# Shaping a minibinder around a tryptophan

A tryptophan, with its broad double ring, sits on a β-strand of our target, a DUF3224 domain-containing protein from Paraglaciecola. The site around it is built from strands and short loops, and the binder is a helical miniprotein of 68 residues. All structures and outcomes here are computed rather than measured, so real binding may differ.

Target sequence: MQNLTGQFQIKDWQETTQSEYEEGKRSLAKVKLEYSGDIVGTSDLQYLLSYQADGSAEFVGFETIQASVNDISGYLILRHLGQFVNGVASSQFEIIQSSIDDNLIGLKGDFTSGENGVAGYTIHLN

Starting binder: MSRKRKKAEELAGLIARNFYLGLTPEEFELLVDVSYEEIERTGNLDVESYSFEERKEIHDRFKEKLKQ

Each variant is compared with the working design, meaning the best one so far.

## Variant 1

Q: Is the binder's A16->M variant predicted to bind worse than the starting design?

A: No, it is predicted to bind better. A16, in the binder's first helix, has no lasting contact with the target, whereas methionine just reaches target F84 and G87. A flexible, nonpolar chain plausibly suits that aromatic neighbour, though the contact is light. M16 joins the working design.

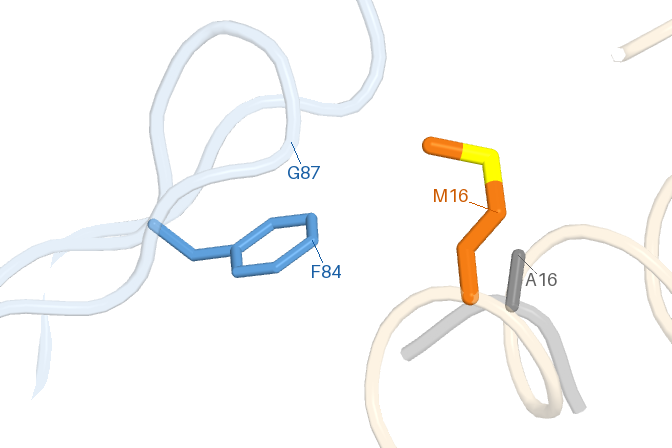
A16->M beside target F84 and G87, with the old side chain gray, the new one orange and target residues blue. Throughout, dashed lines are the polar contacts of just the one model drawn; some don't hold up in repeat predictions, and the text doesn't count them.

## Variant 2

Q: Do N18->S and Y20->F together favour or disfavour binding?

A: They favour it in the model. Serine, like asparagine, rests against target W13. In the loop after helix 1, Y20 lies against target I10, A89, S113, G117 and V118. Phenylalanine gives up V118 but adds F8, W13, F111 and A119, while binder R17 also gains W13. This largely nonpolar pocket may prefer a ring without a hydroxyl, but neither substitution is tested alone. Both are kept.

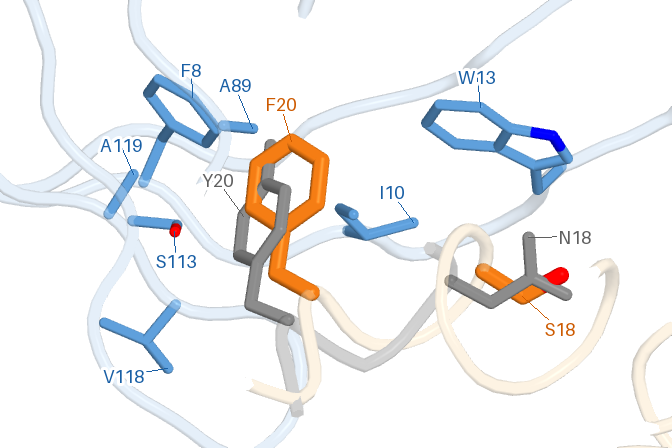
Y20->F and N18->S with target F8, I10, W13, A89, S113, V118 and A119.

## Variant 3

Q: M16->A with V32->A: good idea or bad idea for binding?

A: Neither, really; predicted binding holds steady. Binder position 16 loses target F84, which binder F20 now touches, and position 32 in helix 2 has no steady target contact either way. Given variant 1, this is unexpected: perhaps F20 compensates, or V32->A offsets a loss. The working design keeps M16 and V32.

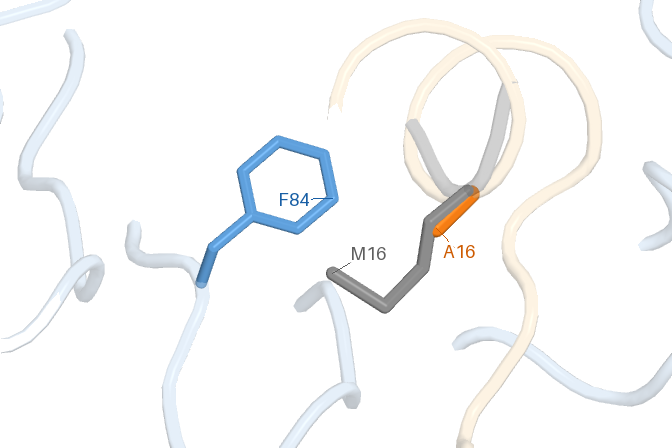
M16->A next to target F84.

## Variant 4

Q: Is the E48->A variant expected to bind worse than the working design?

A: Yes, it is predicted to be worse. From a binder loop, E48 leans on target T16 and hydrogen-bonds to T17, including its backbone. Alanine is short and has no side-chain acceptor, and it loses all of this, which probably explains the decline. E48 stays.

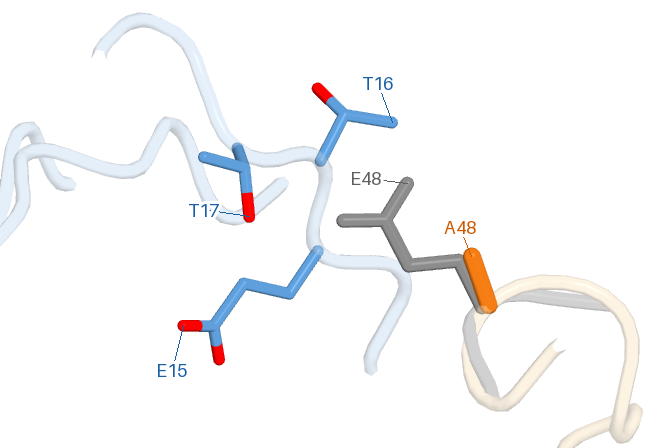
E48->A beside target E15, T16 and T17.

## Variant 5

Q: Does pairing F20->K with E48->Q help or hinder binding?

A: It hinders predicted binding severely. The model cannot place this binder reliably, so its new contacts are unknown. Lysine would bring a charge to the nonpolar pocket around target F8 and I10, and glutamine would remove the charge from the group bonding to target T17. Either could be responsible, and neither is kept.

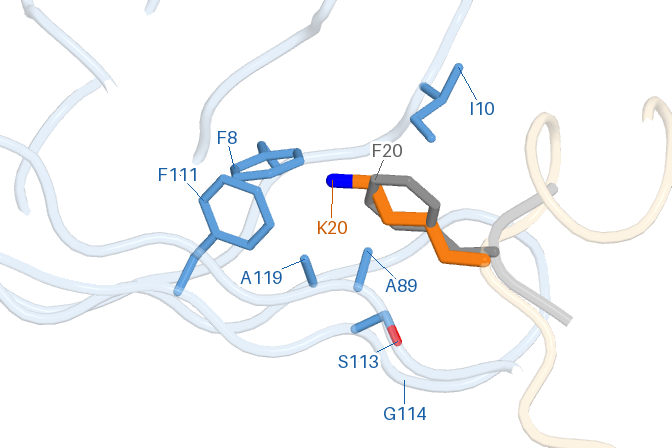
F20->K with target F8, I10, A89, F111, S113, G114 and A119.

## Variant 6

Q: What about F20->P: a good or a bad move?

A: A bad one; predicted affinity drops. Of the pocket residues, proline reaches only target I10 and S113, and binder F19 loses its backbone hydrogen bond to target G117. Binder M16 and L21 gain contacts with target G87, but these apparently cannot make up for an underfilled pocket. F20 remains.

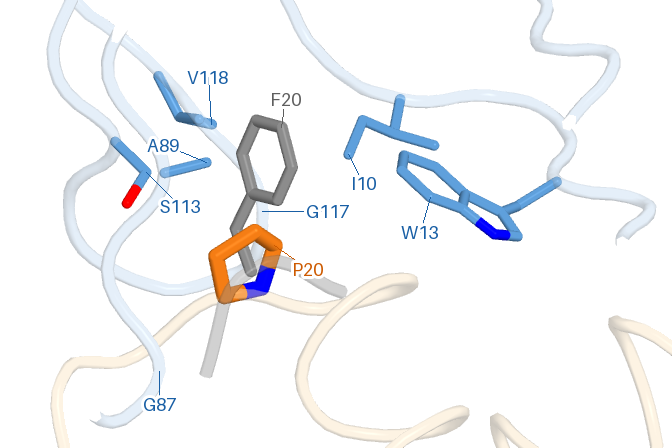
F20->P among target I10, W13, G87, A89, S113, G117 and V118.

## Variant 7

Q: Does the S18->Y variant have weaker predicted binding than the working design?

A: Yes, far weaker. Binder S18 touches only target W13, while tyrosine spreads along I10, K11, D12 and W13 and hydrogen-bonds to the K11 backbone. Meanwhile, binder F20 loses target W13, F111 and A119 and picks up V118. The bulky ring may prevent the binder from seating closely, despite its extra contacts. S18 is retained.

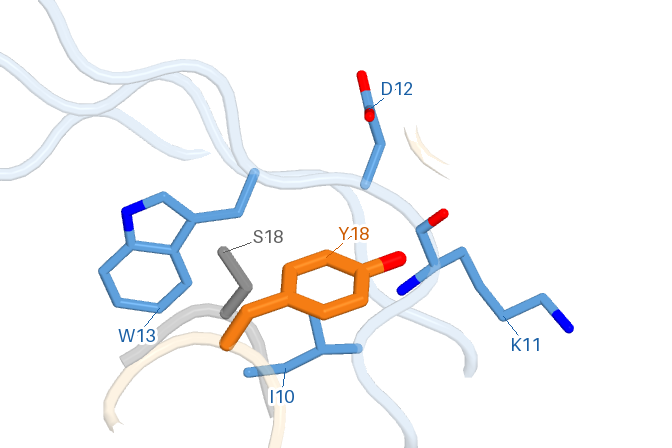
S18->Y along target I10, K11, D12 and W13.

## Variant 8

Q: Are F19->N and H59->T favourable or unfavourable for binding?

A: Neither; the prediction is about level. Binder F19 bonds backbone to backbone with target N116 and G117, and asparagine keeps the G117 bond. Threonine, in helix 3, loses histidine's faint touch on target N116. Binder R17 and F20 also slip off target W13, and F20 off F111. Position 19 seems to work mainly through its main chain, which could explain the tolerance. The working design is unchanged.

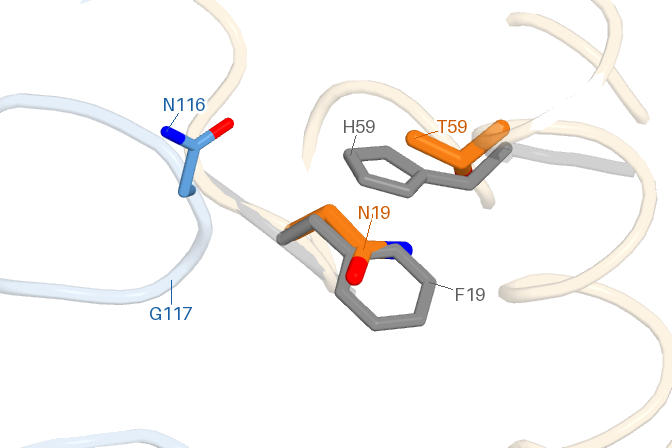
F19->N and H59->T near target N116 and G117.

## Variant 9

Q: Is L14->H with R17->L a good idea or a bad one?

A: A bad one; computed binding falls sharply. In helix 1, L14 rests on target E15, while histidine only grazes E15 and K25. Leucine at 17 still meets target W13, Y51 and F84, but loses arginine's salt bridge to E15 and hydrogen bond to Y51. Those polar links may outweigh relief from the like charge of target K25, although L14->H could share the blame. Both are dropped.

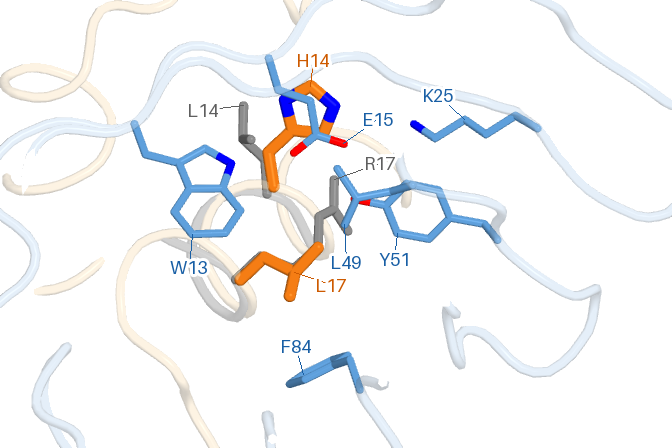
R17->L and L14->H with target W13, E15, K25, L49, Y51 and F84.

## Variant 10

Q: Is the F52->S variant modelled as a poorer binder than the working design?

A: Yes, much poorer. F52, in the binder's third helix, lies across target I10, K11, D12 and W13. Serine trades this coverage for hydrogen bonds to target D12 and Q14. Such bonds compete with water and probably cannot replace the surface a ring buries. F52 stays.

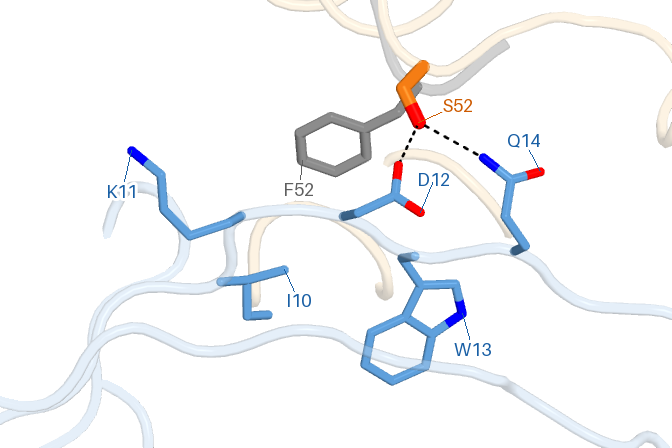
F52->S beside target I10, K11, D12, W13 and Q14.

## Variant 11

Q: Do G22->T and R55->F work for or against binding?

A: Strongly against, the model predicts. Binder loop residue G22 brushes target G87, and threonine adds only glancing contact with N86 and V88. In helix 3, R55 hydrogen-bonds to the target W13 backbone, while phenylalanine, lacking a side-chain donor, merely skims W13. Binder R17 and F20 lose W13 too. The missing bond is a plausible cause, but the substitutions are not separated. Neither is adopted.

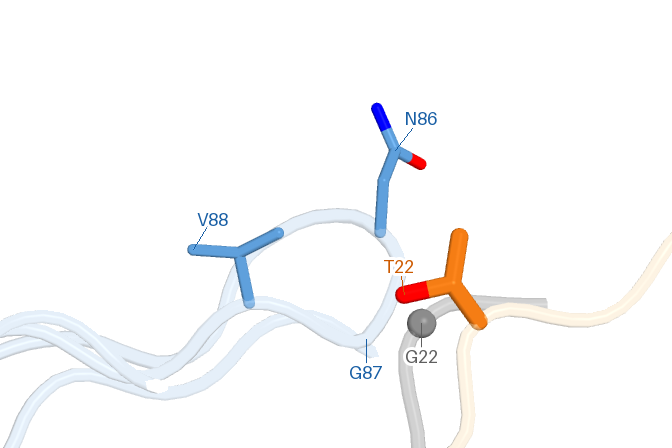
G22->T beside target N86, G87 and V88.

## Variant 12

Q: L21->F: good or bad for binding?

A: Bad; expected affinity declines. Binder loop residue L21 lightly touches target G87 and N116. With phenylalanine, a backbone hydrogen bond to G87 forms, but binder M16 leaves target F84. The contacts do not clearly explain the result, since variant 3 loses that M16 contact without penalty. L21 is kept.

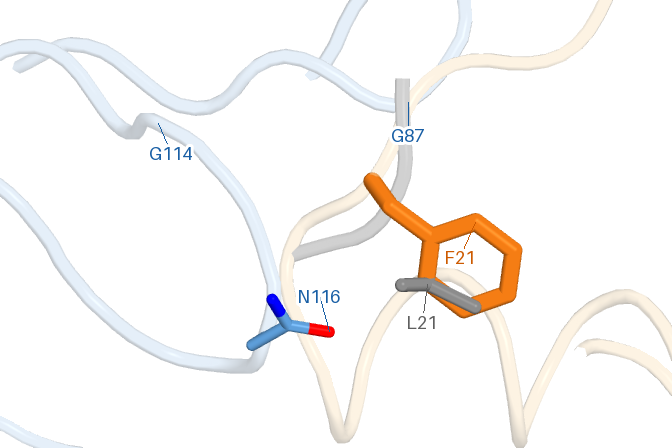
L21->F near target G87, G114 and N116.

## Variant 13

Q: Is the S18->Q variant predicted to bind less well than the working design?

A: Yes, by a wide margin. Glutamine still touches target W13, but binder F20 loses W13 and F111 and gains V118, much as with tyrosine at 18. Variant 8 tolerates similar losses, so they are not the whole explanation. Serine and the shorter amide asparagine are both accommodated here, suggesting limited room. S18 stays.

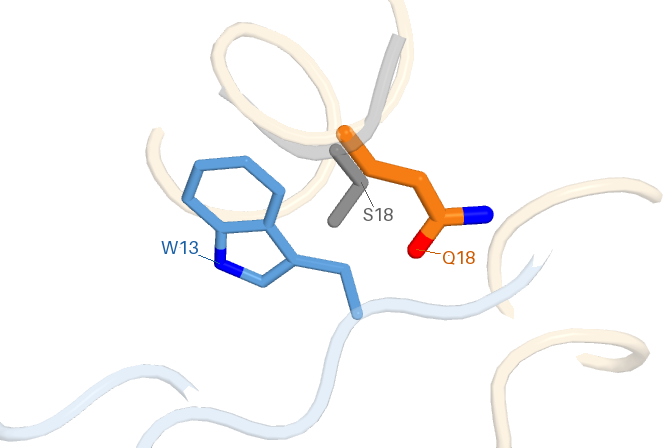
S18->Q against target W13.

## Variant 14

Q: Does combining G13->A and G22->P favour or disfavour binding?

A: It favours predicted binding. Binder position 13 has no steady target contact before or after, but alanine generally stabilises a helix better than glycine. Proline exchanges a slight touch on target G87 for contact with E115, and may stiffen the binder loop. Binder M16 gains target G87, while F20 loses F111 and A119. Reduced flexibility could explain the gain, though neither substitution can be credited alone. Both enter the working design.

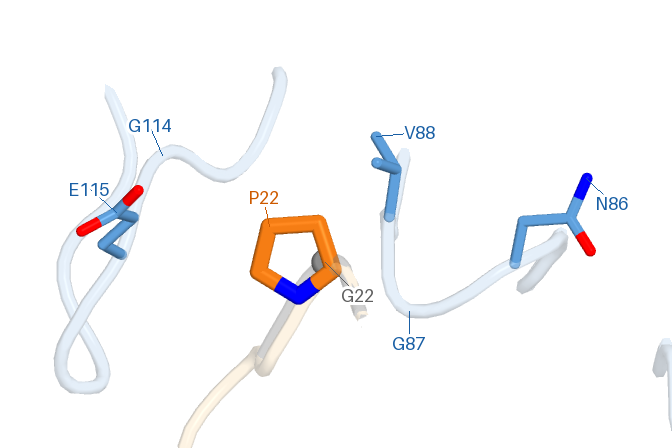
G22->P with target N86, G87, V88, G114 and E115.

## Variant 15

Q: Would L14->S be a good or a bad choice?

A: A bad one; modelled binding weakens. Binder L14 lies against target E15, which serine no longer reaches, and binder M16 shifts from target G87 to N86. Leucine may help by covering the glutamate's nonpolar stem and by supporting the helix. L14 remains.

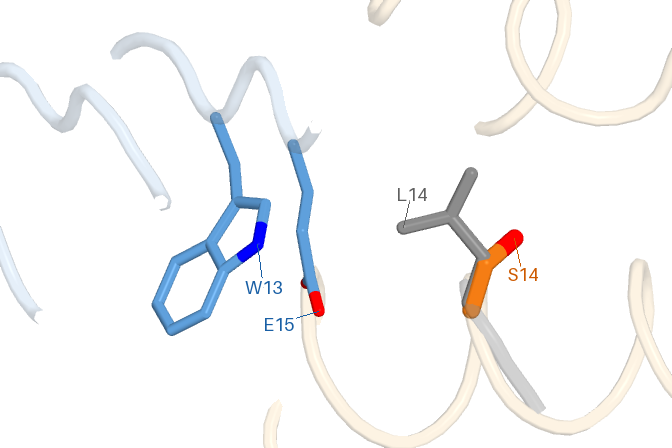
L14->S near target W13 and E15.

## Variant 16

Q: Is the variant with R17->Y and E48->P expected to be worse than the working design?

A: Yes, far worse in the prediction, which yields no dependable binding arrangement. Tyrosine cannot form arginine's salt bridge to target E15, and proline cannot supply glutamate's hydrogen bonds to target T17. Losing both polar anchors is a likely cause, but their shares are unknown. Both are discarded.

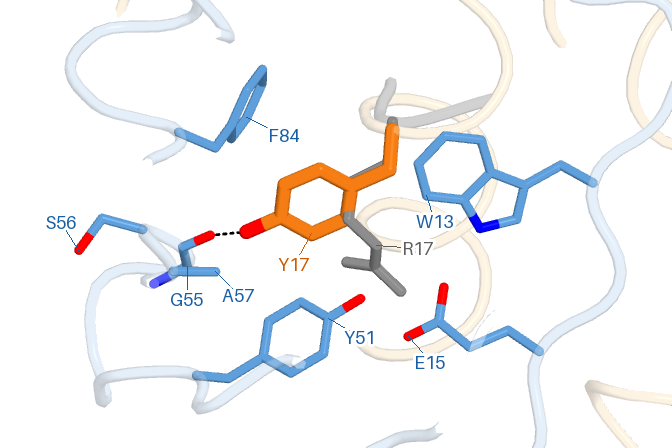
R17->Y with target W13, E15, Y51, G55, S56, A57 and F84.

## Variant 17

Q: Do R17->K and F20->W strengthen or weaken binding?

A: They weaken it in the model. Lysine keeps contact with target W13, Y51 and F84, yet despite its charge loses the E15 salt bridge and the Y51 hydrogen bond. Tryptophan holds phenylalanine's contacts and adds target F84, F111 and A119, while binder M16 loses target G87. Arginine's reach and forked tip may be needed, or the larger ring may crowd the pocket. R17 and F20 stay.

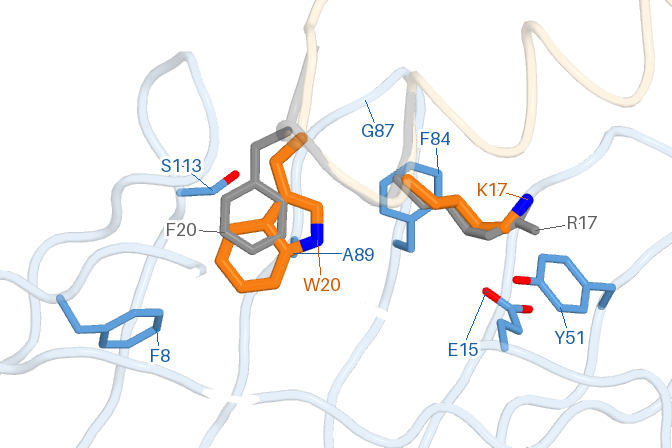
F20->W and R17->K with target F8, E15, Y51, F84, G87, A89 and S113.

## Variant 18

Q: E48->R with F52->V: good idea or bad idea?

A: Bad idea; predicted binding drops steeply, and the binder's placement becomes uncertain. Arginine replaces the hydrogen-bond acceptor facing target T17 with a positive donor, and valine is probably too small to cover target I10 through W13. Either could contribute, as variants 4 and 10 suggest. Neither is carried forward.

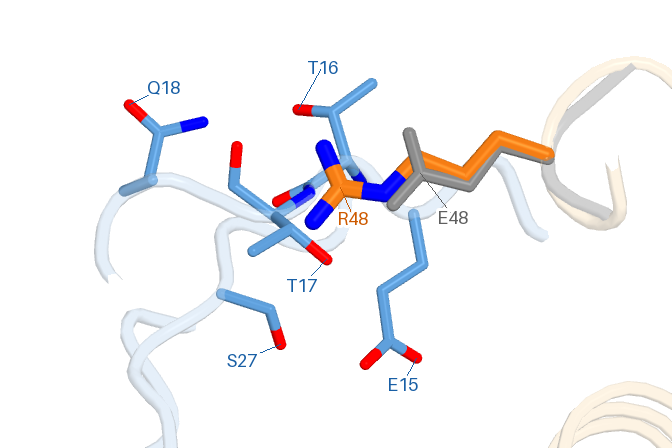
E48->R, with the variant laid onto the earlier design's pose, beside target E15, T16, T17, Q18 and S27.

## The final design

The best design overall is variant 14, which carries G13->A, A16->M, N18->S, Y20->F and G22->P. It is predicted to bind far better than the starting design, with a confidently modelled interface.

Final binder: MSRKRKKAEELAALIMRSFFLPLTPEEFELLVDVSYEEIERTGNLDVESYSFEERKEIHDRFKEKLKQ

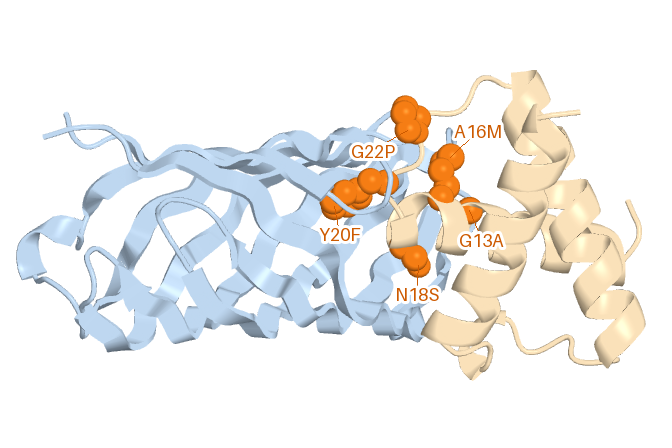
The whole final complex, with the target pale blue, the binder pale orange and side chains that differ from the start as orange spheres.

## What this target wants

The predictions favour a binder that surrounds target W13 with well-fitted side chains. That means phenylalanine at binder position 20, in the pocket by target F8, I10 and A89, another at 52 across target I10 through W13, and a small residue such as serine at 18.

They also favour polar anchors. Binder E48 bonds to target T17, R17 to target E15 and Y51, and R55 to the target W13 backbone, although the arginines are changed only in paired substitutions. Binder position 19 contributes backbone bonds to the target loop at N116 and G117.

Around the rim, the models prefer binder L14 against target E15, leucine over phenylalanine at 21, and A13 together with P22, with less consistent support for M16. They argue against bulk at 18, proline at 20, shrinking 14 or 52, and removing the polar anchors. Extra contacts alone do not ensure better predicted binding.